User: The target is a Clan AA aspartic protease from Bacteroidota; the sequence may be one domain of it.
Target sequence: MNPVQSTADFLTSRGYVAIPVRQNIAGHLLVGATLNDVEGVYILDSGAGRTVIDATRLDLLKLKLNHEEAEATGGGFGGHGVENVPFYGNTLKLGSFTLEDLPVAVMPLSTAWESLAQVGAYEELYGIIGVDVLKAGSALVDFDSMTLYLKQP
Starting minibinder: SRRERIVRGNGKYLVIVLRVKMRKARRRGDREALEEVLERVENNLEKLREMLAREKDEKIREIIRELLEMFRELREETRRALQ

Here is the predicted structure of the unmutated complex.
């Protein structure tokens, strides 16, 4: 009789990468990731349809705007009072999971970070990883072990 | 520093957004939108000049000068599109 396989053993046997997450005092799920070879901390948010980078990180993260494509698309969709400009060609890594040619949005998120600082939850947050990445990696979150599982597509 | 990162990043982001708006308006022949972009650029140039006049931190002053140059370039592009 074989013992019951753990979630981690099962998923890693199926090609998933296990990535540690933690929850801050405000309840956000946080993960370490590397964007364009720069390590940073990101909020995981399944309610965000697109991965978003804080505008204050533009130079550090080497984000490049494709001006022709930005002109053709009109600079984004659905931005009521928020200017969404797509930045293409990014490489995102979480552990060994890698997603190339990731388009990201950029927004001024400094006010949100300031609110976290007021309740003692300030961190050097770089952005929000959204459904675009989670779907691409067939994401599973195990809240018991605080682990994000992503499968290389 | 954190303040340097915020001033530089938010300023550069605004230049990028306005340049995209300018190029979209130019492509459409939308003169009214071009004039709106120009007005926003002029307002930001004035705000940056006022900030520079008050700022004592030389690293921040250098960032403001960099942003002024970027907005001036955008102003020239927008004026050319209106000709």
């Amino acid at each position: 009789m074989n013992p019951v396989q753990s979630t981690a053993d099962f998923l890693t046997s199926r090609g998933y990468v296990a990535i540690p997450v933690r929850q801050n005092i405000a309840g956000h799920l946080l993960v370490g990731a590397t964007l364009n070879d720069v390590e940073g901390v990101y909020i995981l948010d399944s309610g965000a349809g697109r991965t978003v980078i804080d505008a204050t990180r533009l130079d550090l993260l080497k984000l490049k705007l494709n001006h022709e494509e930005a002109e053709a698309t009109g600079g984004g969709f659905g931005g009521h009072g928020v200017e969404n400009v797509p930045f293409y060609g990014n490489t995102l890594k979480l552990g060994s999971f890698t997603l190339e040619d990731l388009p990201v949005a950029v927004m001024p998120l400094s006010t949100a970070w300031e609110s976290l600082a007021q309740v003692g939850a300030y961190e050097e947050l770089y952005g929000i990883i959204g459904v675009d990445v989670l779907k691409a990696g067939s994401a599973l979150v195990d809240f018991d072990s605080m682990t994000l599982y992503l499968k290389q597509p | 520093s954190r303040r340097e990162r915020i001033v530089r990043g938010n300023g550069k982001y605004l230049v990028i957004v306005l340049r995209v708006k300018m190029r979209k308006a130019r492509r459409r022949g939308d003169r009214e939108a071009l004039e709106e972009v120009l007005e926003r650029v002029e307002n930001n140039l004035e705000k940056l000049r006022e900030m520079l006049a008050r700022e004592k931190d030389e690293k921040i002053r250098e960032i403001i000068r960099e942003l002024l140059e970027m907005f001036r370039e955008l102003r020239e592009e927008t004026r050319r599109a209106l000709q």
Structures and effects here are computed, not measured: every effect we discuss rests on how a structure prediction model scores the interface.
The first step pairs p.Arg2Glu, in the binder's first helix, with p.Asn44Gln in its second. Is that pair something I'd regret ordering, going by predicted binding?

Reply: The starting design has no reliably predicted placement on the target, so there are no old contacts to read for either residue. As for regret, not on this evidence: predicted binding improves, and the pair becomes the new parent. The model now settles on a pose, yet neither Glu2 nor Gln44 holds a steady contact with the target in it. The contacts therefore don't explain the gain, and nothing here separates the two replacements.

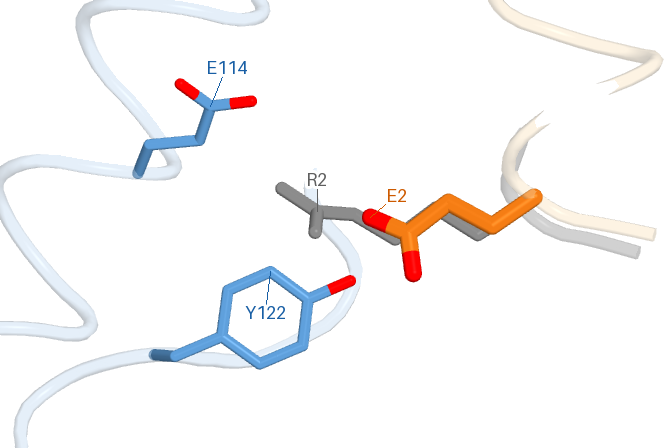
p.Arg2Glu, with the old side chain in gray, the new one in orange, and target residues Glu114 and Tyr122 in blue. These views use one predicted model apiece and draw its polar contacts as dashes; the text counts only contacts that most of the models share.

User: Next come p.Lys12Met and p.Val20Asp together, both in the first helix. Does the double variant lose predicted affinity for the target?

Reply: In the parent, Lys12 forms a salt bridge with the target's Asp59, and Val20 rests against the target's Ala70 and Val85. Yes, much of the predicted affinity is lost, and the parent stays. The model no longer finds a dependable pose. Methionine can't pair with Asp59, and aspartate puts a charge where a nonpolar side chain met nonpolar neighbors. Either change could plausibly hurt; the step can't say which matters more.

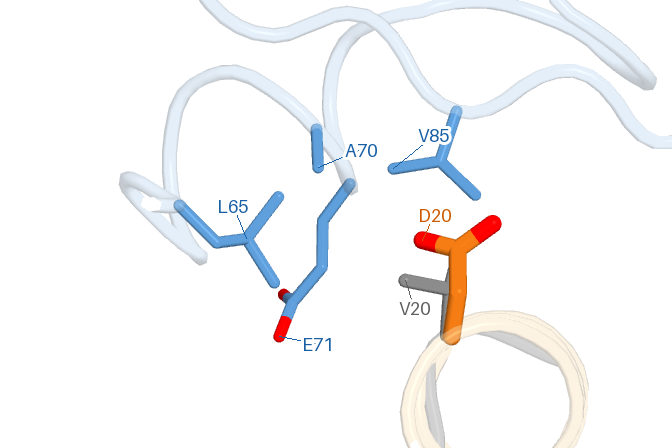
p.Val20Asp, laid onto the earlier design's pose, near target residues Leu65, Ala70, Glu71 and Val85.

User: What happens to predicted binding if we go with p.Tyr13Glu, also in the first helix?

Reply: Tyr13 sits against the target's Ala55, Val106 and Pro108, and its side chain hydrogen-bonds to the backbone of target residues Glu83 and Val106. With glutamate there, predicted binding gets far weaker, so the parent is unchanged. No trustworthy pose remains to inspect. The likely reason is that a charged, non-aromatic side chain is a poor substitute for tyrosine's ring in a largely nonpolar spot.

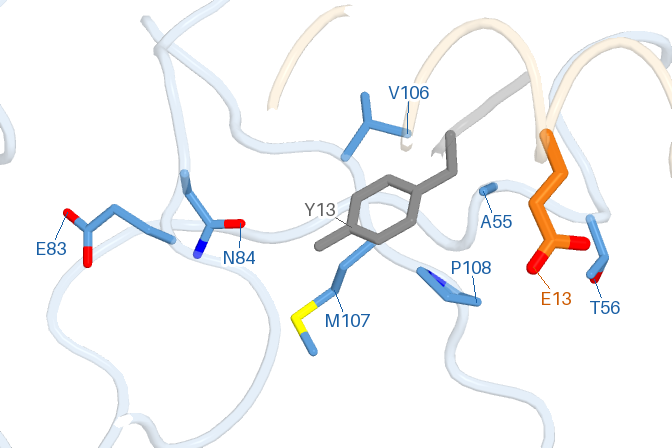
p.Tyr13Glu, with target residues Ala55, Thr56, Glu83, Asn84, Val106, Met107 and Pro108.

User: I'd be much obliged if you could tell me whether p.Arg19Ala, in the same helix, improves the binder's predicted affinity.

Reply: Arg19 lies along the target's His67. No, predicted affinity drops, and the parent stands. Ala19 has only a trace of that contact left. Alanine is both shorter than arginine and uncharged; losing either feature could contribute, and this replacement alone doesn't tell them apart.

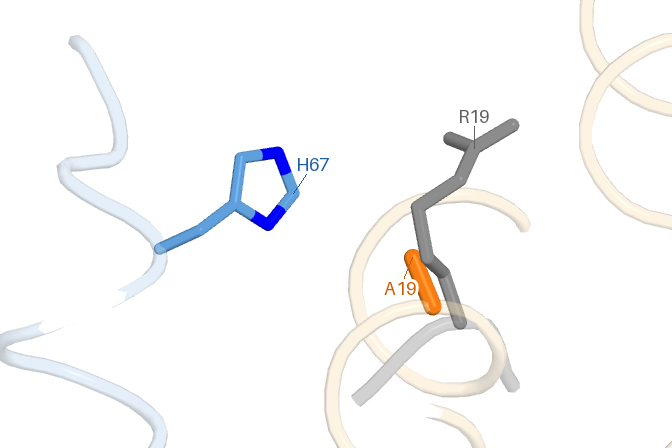
p.Arg19Ala beside target residue His67.

User: Does p.Asn10Tyr, nearer the start of the first helix, improve predicted binding?

Reply: Asn10 makes only slight contact with the target's Ala55, Thr56, Pro108 and Ser110. No, the replacement makes predicted binding much worse, and it isn't carried forward. The model loses confidence in the pose, so there are no new contacts to compare. Tyrosine is far bulkier than asparagine, and a poor fit in this spot is a reasonable guess.

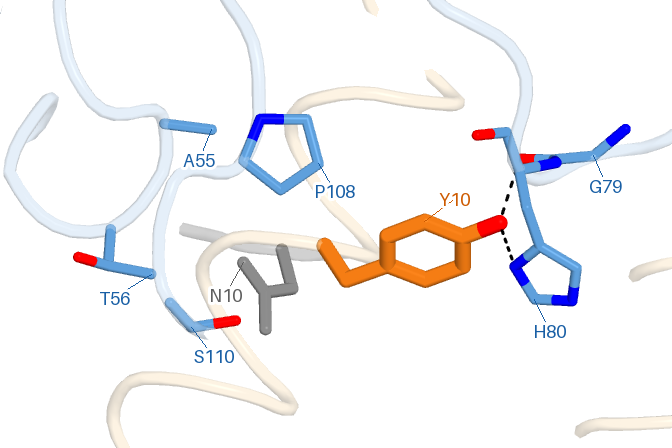
p.Asn10Tyr, with target residues Ala55, Thr56, Gly79, His80, Pro108 and Ser110.

User: Is p.Ile16Val, midway along the first helix, tolerated without loss of predicted affinity?

Reply: Ile16 packs against the target's Phe87. No, predicted affinity falls sharply, and the parent keeps its isoleucine. Again there is no dependable pose for the variant. Valine is nonpolar too but one carbon smaller, so it may fill the space less well, though that seems a modest cause for so large a predicted effect.

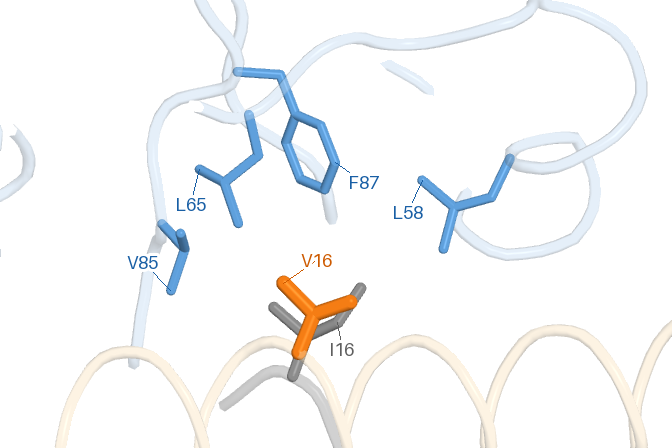
p.Ile16Val, with target residues Leu58, Leu65, Val85 and Phe87.

User: Back to position 13. Is p.Tyr13Trp something I'd regret ordering, on predicted binding?

Reply: Tyr13 still has the contacts described earlier: Ala55, Val106 and Pro108 on the target, plus hydrogen bonds to the backbone of Glu83 and Val106. Probably no regret: predicted binding improves, and Trp13 joins the parent. It keeps the packing and adds the target's Met107. The hydrogen bond to Val106's backbone stays, while the one to Glu83's goes. Nearby, the binder's Asn10 now packs on the target's Pro108. Tryptophan's larger aromatic surface likely outweighs the lost hydrogen bond.

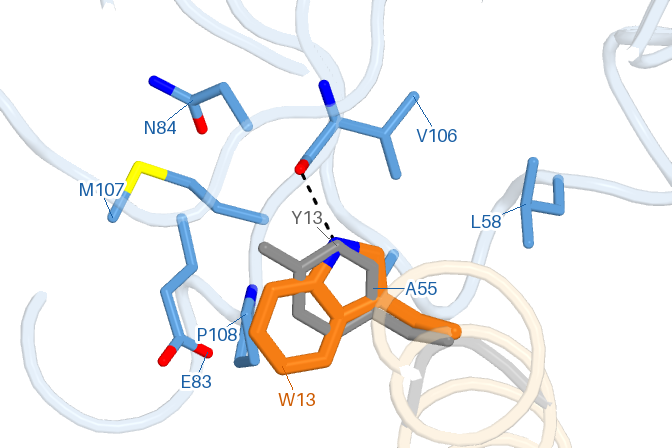
p.Tyr13Trp, with target residues Ala55, Leu58, Glu83, Asn84, Val106, Met107 and Pro108.

User: Does the p.Arg40Leu variant, changed in the second helix, lose predicted affinity for the target?

Reply: Arg40 forms a salt bridge with the target's Glu83. Yes, a large share of the predicted affinity is lost, and Arg40 stays in the parent. Leu40 has no steady contact with the target. Being uncharged, leucine can't replace the attraction to Glu83, which probably accounts for at least part of the drop.

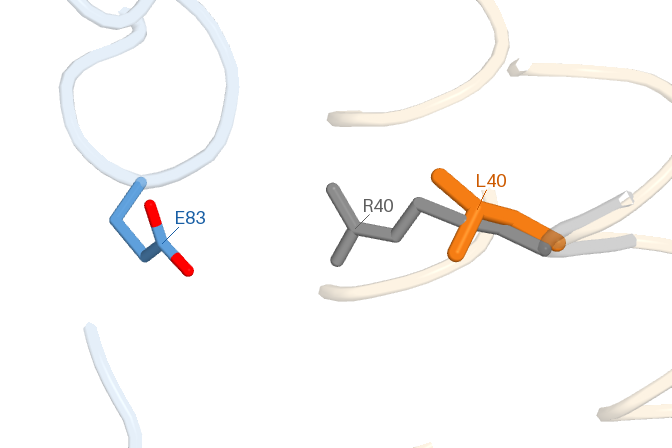
p.Arg40Leu near target residue Glu83.

User: What happens to predicted binding if we go with p.Asn10Glu?

Reply: In the current parent, Asn10 packs on the target's Pro108. With glutamate, predicted binding improves by a large margin, and Glu10 is carried forward. It packs on the target's Thr56 and Pro108 and hydrogen-bonds to Ser110, both to its side chain and to its backbone. These new polar contacts are the likeliest source of the gain. There are costs: Glu10 sits near the like-charged Asp54 of the target, and the binder's Lys12 and Ile16 lose their contacts with Asp59 and Phe87.

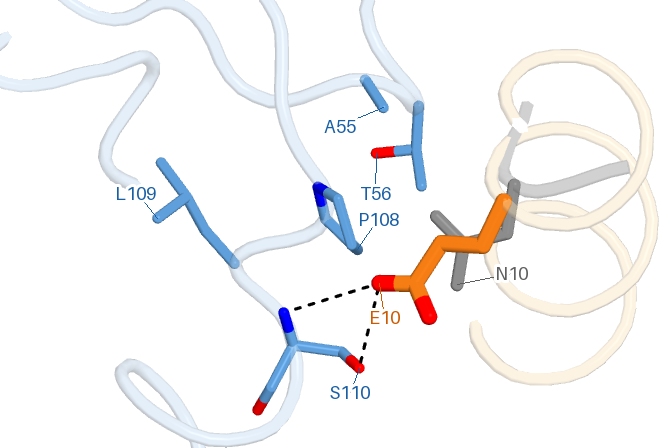
p.Asn10Glu, with target residues Ala55, Thr56, Pro108, Leu109 and Ser110.

User: I'd be much obliged if you could tell me whether p.Val17Leu, in the first helix, improves predicted affinity.

Reply: Val17 packs on the target's Glu83 and Val85. Yes, predicted affinity improves, and Leu17 enters the parent. It touches the same two residues. Elsewhere, the binder's Trp13 gains contact with Val85, while Val20 leaves Val85 and Lys24 loses a hydrogen bond to the backbone of the target's Thr73. Leucine's slightly larger nonpolar side chain may fill the site better, but the contact changes are mixed and don't settle it.

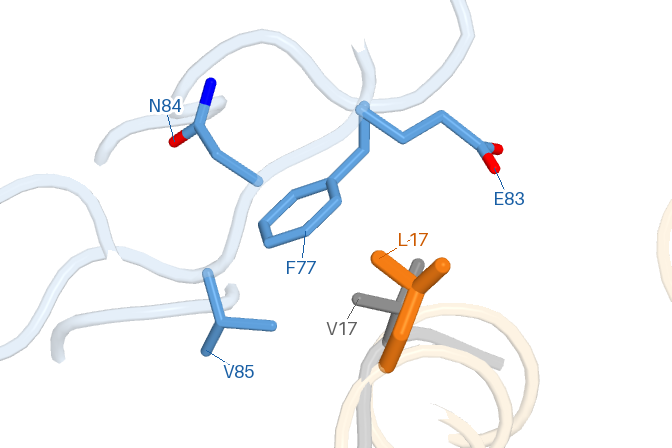
p.Val17Leu, with target residues Phe77, Glu83, Asn84 and Val85.

User: Does combining p.Gly9Ala with p.Leu17Phe, both in the first helix, improve predicted binding?

Reply: Gly9 only grazes the target's Ala55 and Thr56, while Leu17 packs on Glu83 and Val85. No, the pair makes predicted binding far worse, and the parent keeps both residues. Yet the direct contacts grow: Ala9 packs on Thr56, and Phe17 adds Asn84. What disappears lies elsewhere, including the salt bridge between the binder's Lys21 and the target's Glu83 and the packing of Arg5 on Thr56 and Arg57. The added bulk may disturb those neighbors, but which replacement is responsible stays open.

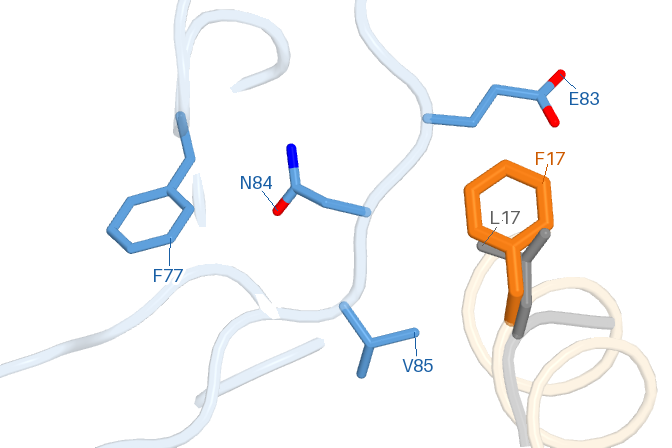
p.Leu17Phe, with target residues Phe77, Glu83, Asn84 and Val85.

User: Is the pair p.Arg5Lys and p.Ile16Phe, again in the first helix, tolerated without loss of predicted affinity?

Reply: Arg5 forms a salt bridge with the target's Asp54, hydrogen-bonds to Thr56, and packs on Thr56 and Arg57, despite sharing Arg57's charge. Ile16 now packs on the target's Leu65 and Val85. No, predicted affinity drops steeply, and the parent stays. Lys5 keeps the positive charge but none of those favorable contacts. Phe16 actually touches more of the target, adding Asn66, His67 and Ala70. The loss around position 5 is a plausible cause, though the larger ring at 16 can't be cleared.

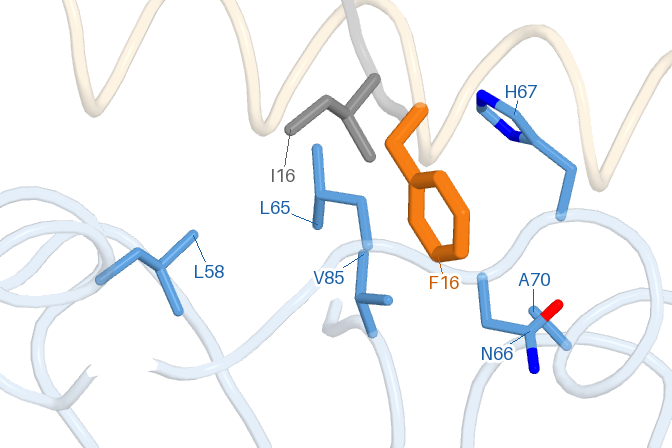
p.Ile16Phe, with target residues Leu58, Leu65, Asn66, His67, Ala70 and Val85.

User: Is p.Arg40Met, in the second helix, something I'd regret ordering for predicted binding?

Reply: Arg40 is still paired with the target's Glu83 through a salt bridge. Probably, yes: predicted binding gets worse, and the parent keeps its arginine. Met40 finds no steady contact. Like leucine here, methionine is uncharged, so the missing attraction to Glu83 is the natural suspect.

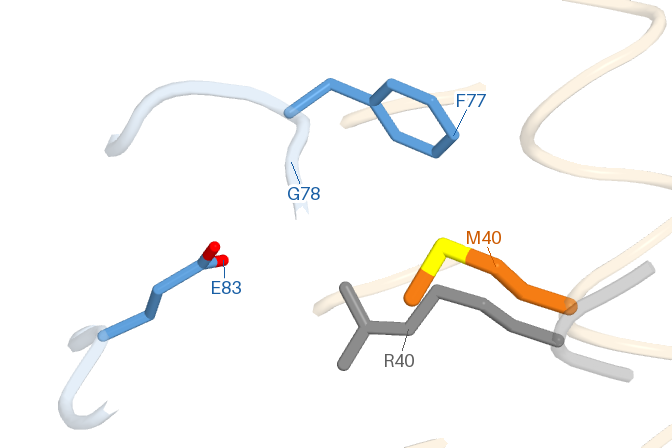
p.Arg40Met, with target residues Phe77, Gly78 and Glu83.

User: Does the p.Lys24Thr variant, toward the end of the first helix, lose predicted affinity?

Reply: Lys24 only brushes the target's Glu71 and Gly74. No, predicted affinity is about the same, and the parent remains as it was. Thr24 grazes the same two residues. With so little contact before or after, the side chain probably contributes little here.

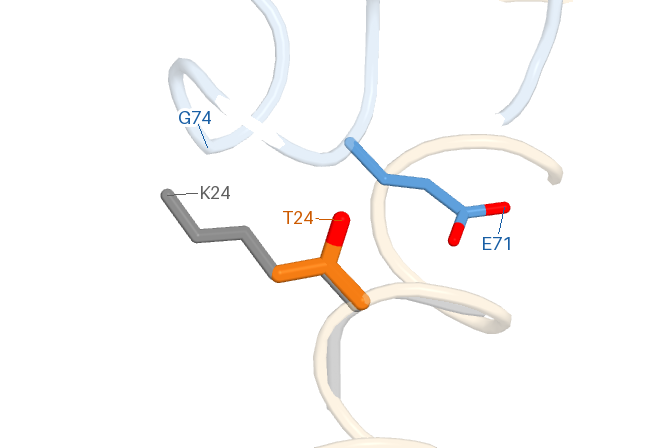
p.Lys24Thr, with target residues Glu71 and Gly74.

User: What happens to predicted binding with p.Arg5Asn and p.Arg23Thr together, both in the first helix?

Reply: Arg5 has the salt bridge to Asp54 and the Thr56 and Arg57 contacts already described. Arg23 packs on the target's His67 and Glu71, hydrogen-bonds to His67 and forms a salt bridge with Glu71. Predicted binding gets far weaker, and both arginines stay in the parent. Asn5 and Thr23 keep only faint contacts. The binder's Glu2 gains a salt bridge with the target's Arg57, evidently not enough to compensate. Removing two positive charges that face target acids likely hurts, but the shares can't be divided.

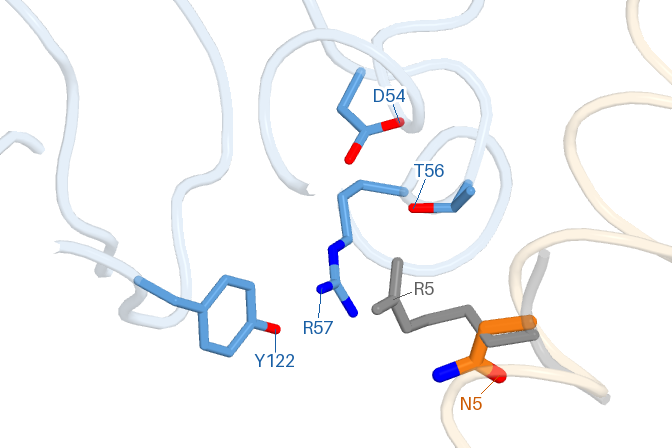
p.Arg5Asn, with target residues Asp54, Thr56, Arg57 and Tyr122.

User: I'd be much obliged if you could tell me whether p.Lys12Leu improves predicted affinity.

Reply: In this parent, Lys12 only lightly touches the target's Asp59. No, predicted affinity drops heavily, and Lys12 stays. Leu12 has no steady contact, and other contacts go too: Ile6 with Ser110, Glu10 with Ser110's backbone, and Arg23's packing on His67. Losing a positive charge near Asp59 may matter, but so light a contact doesn't by itself explain the size of the drop.

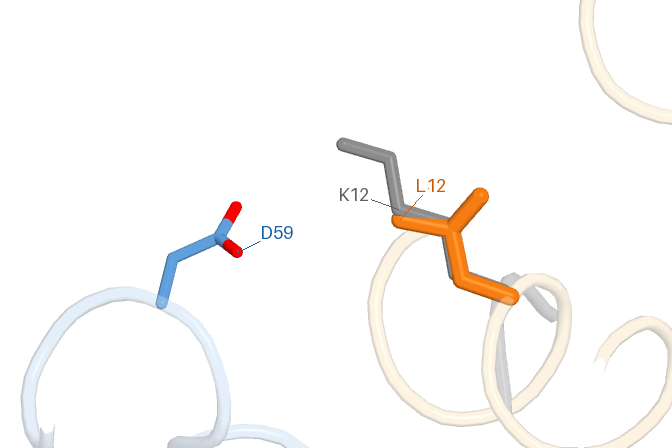
p.Lys12Leu near target residue Asp59.

User: Does p.Glu10Leu improve predicted binding?

Reply: Glu10 packs on the target's Thr56 and Pro108 and hydrogen-bonds to Ser110's side chain and backbone. No, the replacement makes predicted binding much worse, so Glu10 remains in the parent. Leu10 keeps the packing but loses both hydrogen bonds, which a nonpolar side chain can't make. That is probably central, although Arg23's salt bridge with Glu71 also disappears.

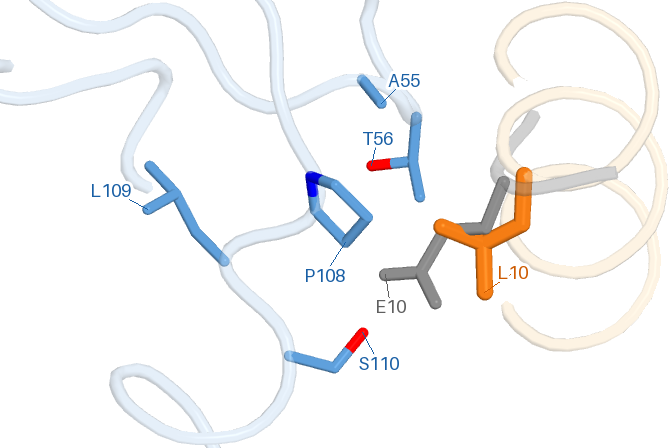
p.Glu10Leu, with target residues Ala55, Thr56, Pro108, Leu109 and Ser110.

User: Is p.Arg19Tyr tolerated without loss of predicted affinity?

Reply: Arg19 packs on the target's His67. No, much of the predicted affinity is lost, and the parent keeps Arg19. Tyr19 still packs on His67, so that contact can't explain the result. Alanine and tyrosine both remove arginine's positive charge, which may be the common thread.

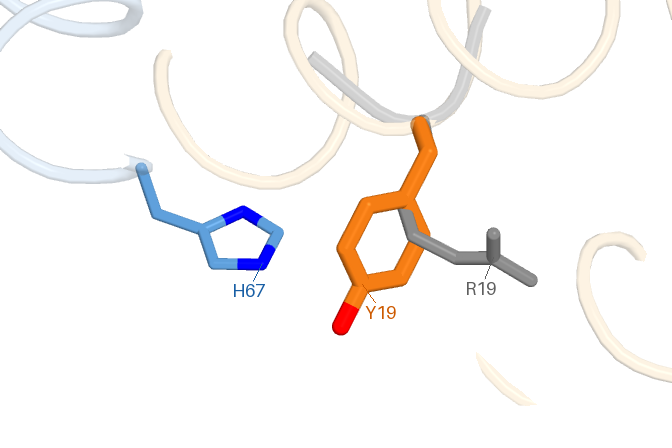
p.Arg19Tyr beside target residue His67.

User: Which design is best overall, then?

Reply: The last parent, which carries p.Arg2Glu, p.Asn44Gln, p.Tyr13Trp, p.Asn10Glu and p.Val17Leu. Its predicted binding is far better than the starting design's, with a confidently modelled interface.
Final binder: SERERIVRGEGKWLVILLRVKMRKARRRGDREALEEVLERVENQLEKLREMLAREKDEKIREIIRELLEMFRELREETRRALQ

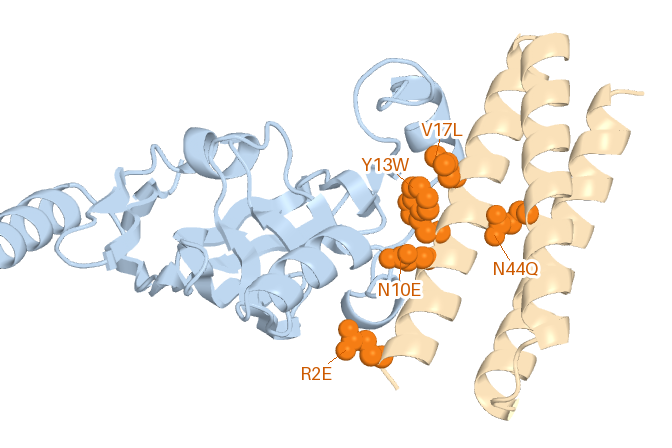
The whole final complex, with the target in pale blue, the binder in pale orange, and side chains that differ from the start as orange spheres.

User: What does this target want from a binder?

Reply: The predictions favor a first helix that carries most of the interface, with one nonpolar strip and charged side chains around it.

For the strip, they favor a large aromatic at 13, where tryptophan beats tyrosine and glutamate fails, against the target's Ala55, Val85, Val106, Met107 and Pro108. Leucine suits 17 better than valine. Isoleucine is the best seen at 16: valine fares much worse, and phenylalanine fails in a pair. At 20, valine sits by Ala70 and Glu71; aspartate there was only tried alongside another change.

At 10, glutamate is favored for its hydrogen bonds to Ser110; asparagine, tyrosine and leucine all do worse. The target's acids call for positive partners: Arg40 for Glu83, and probably Arg5 for Asp54 and Arg23 for Glu71, though those two were never tested alone. Lys12 and Arg19 are also worth keeping, for reasons the contacts only partly show. Position 24 looks free to vary.

What to avoid is uncharged side chains at 12, 19 and 40, a nonpolar one at 10, and the assumption that more contact means stronger predicted binding: the pairs containing Phe16 and Phe17 gained contacts at those positions and still did far worse.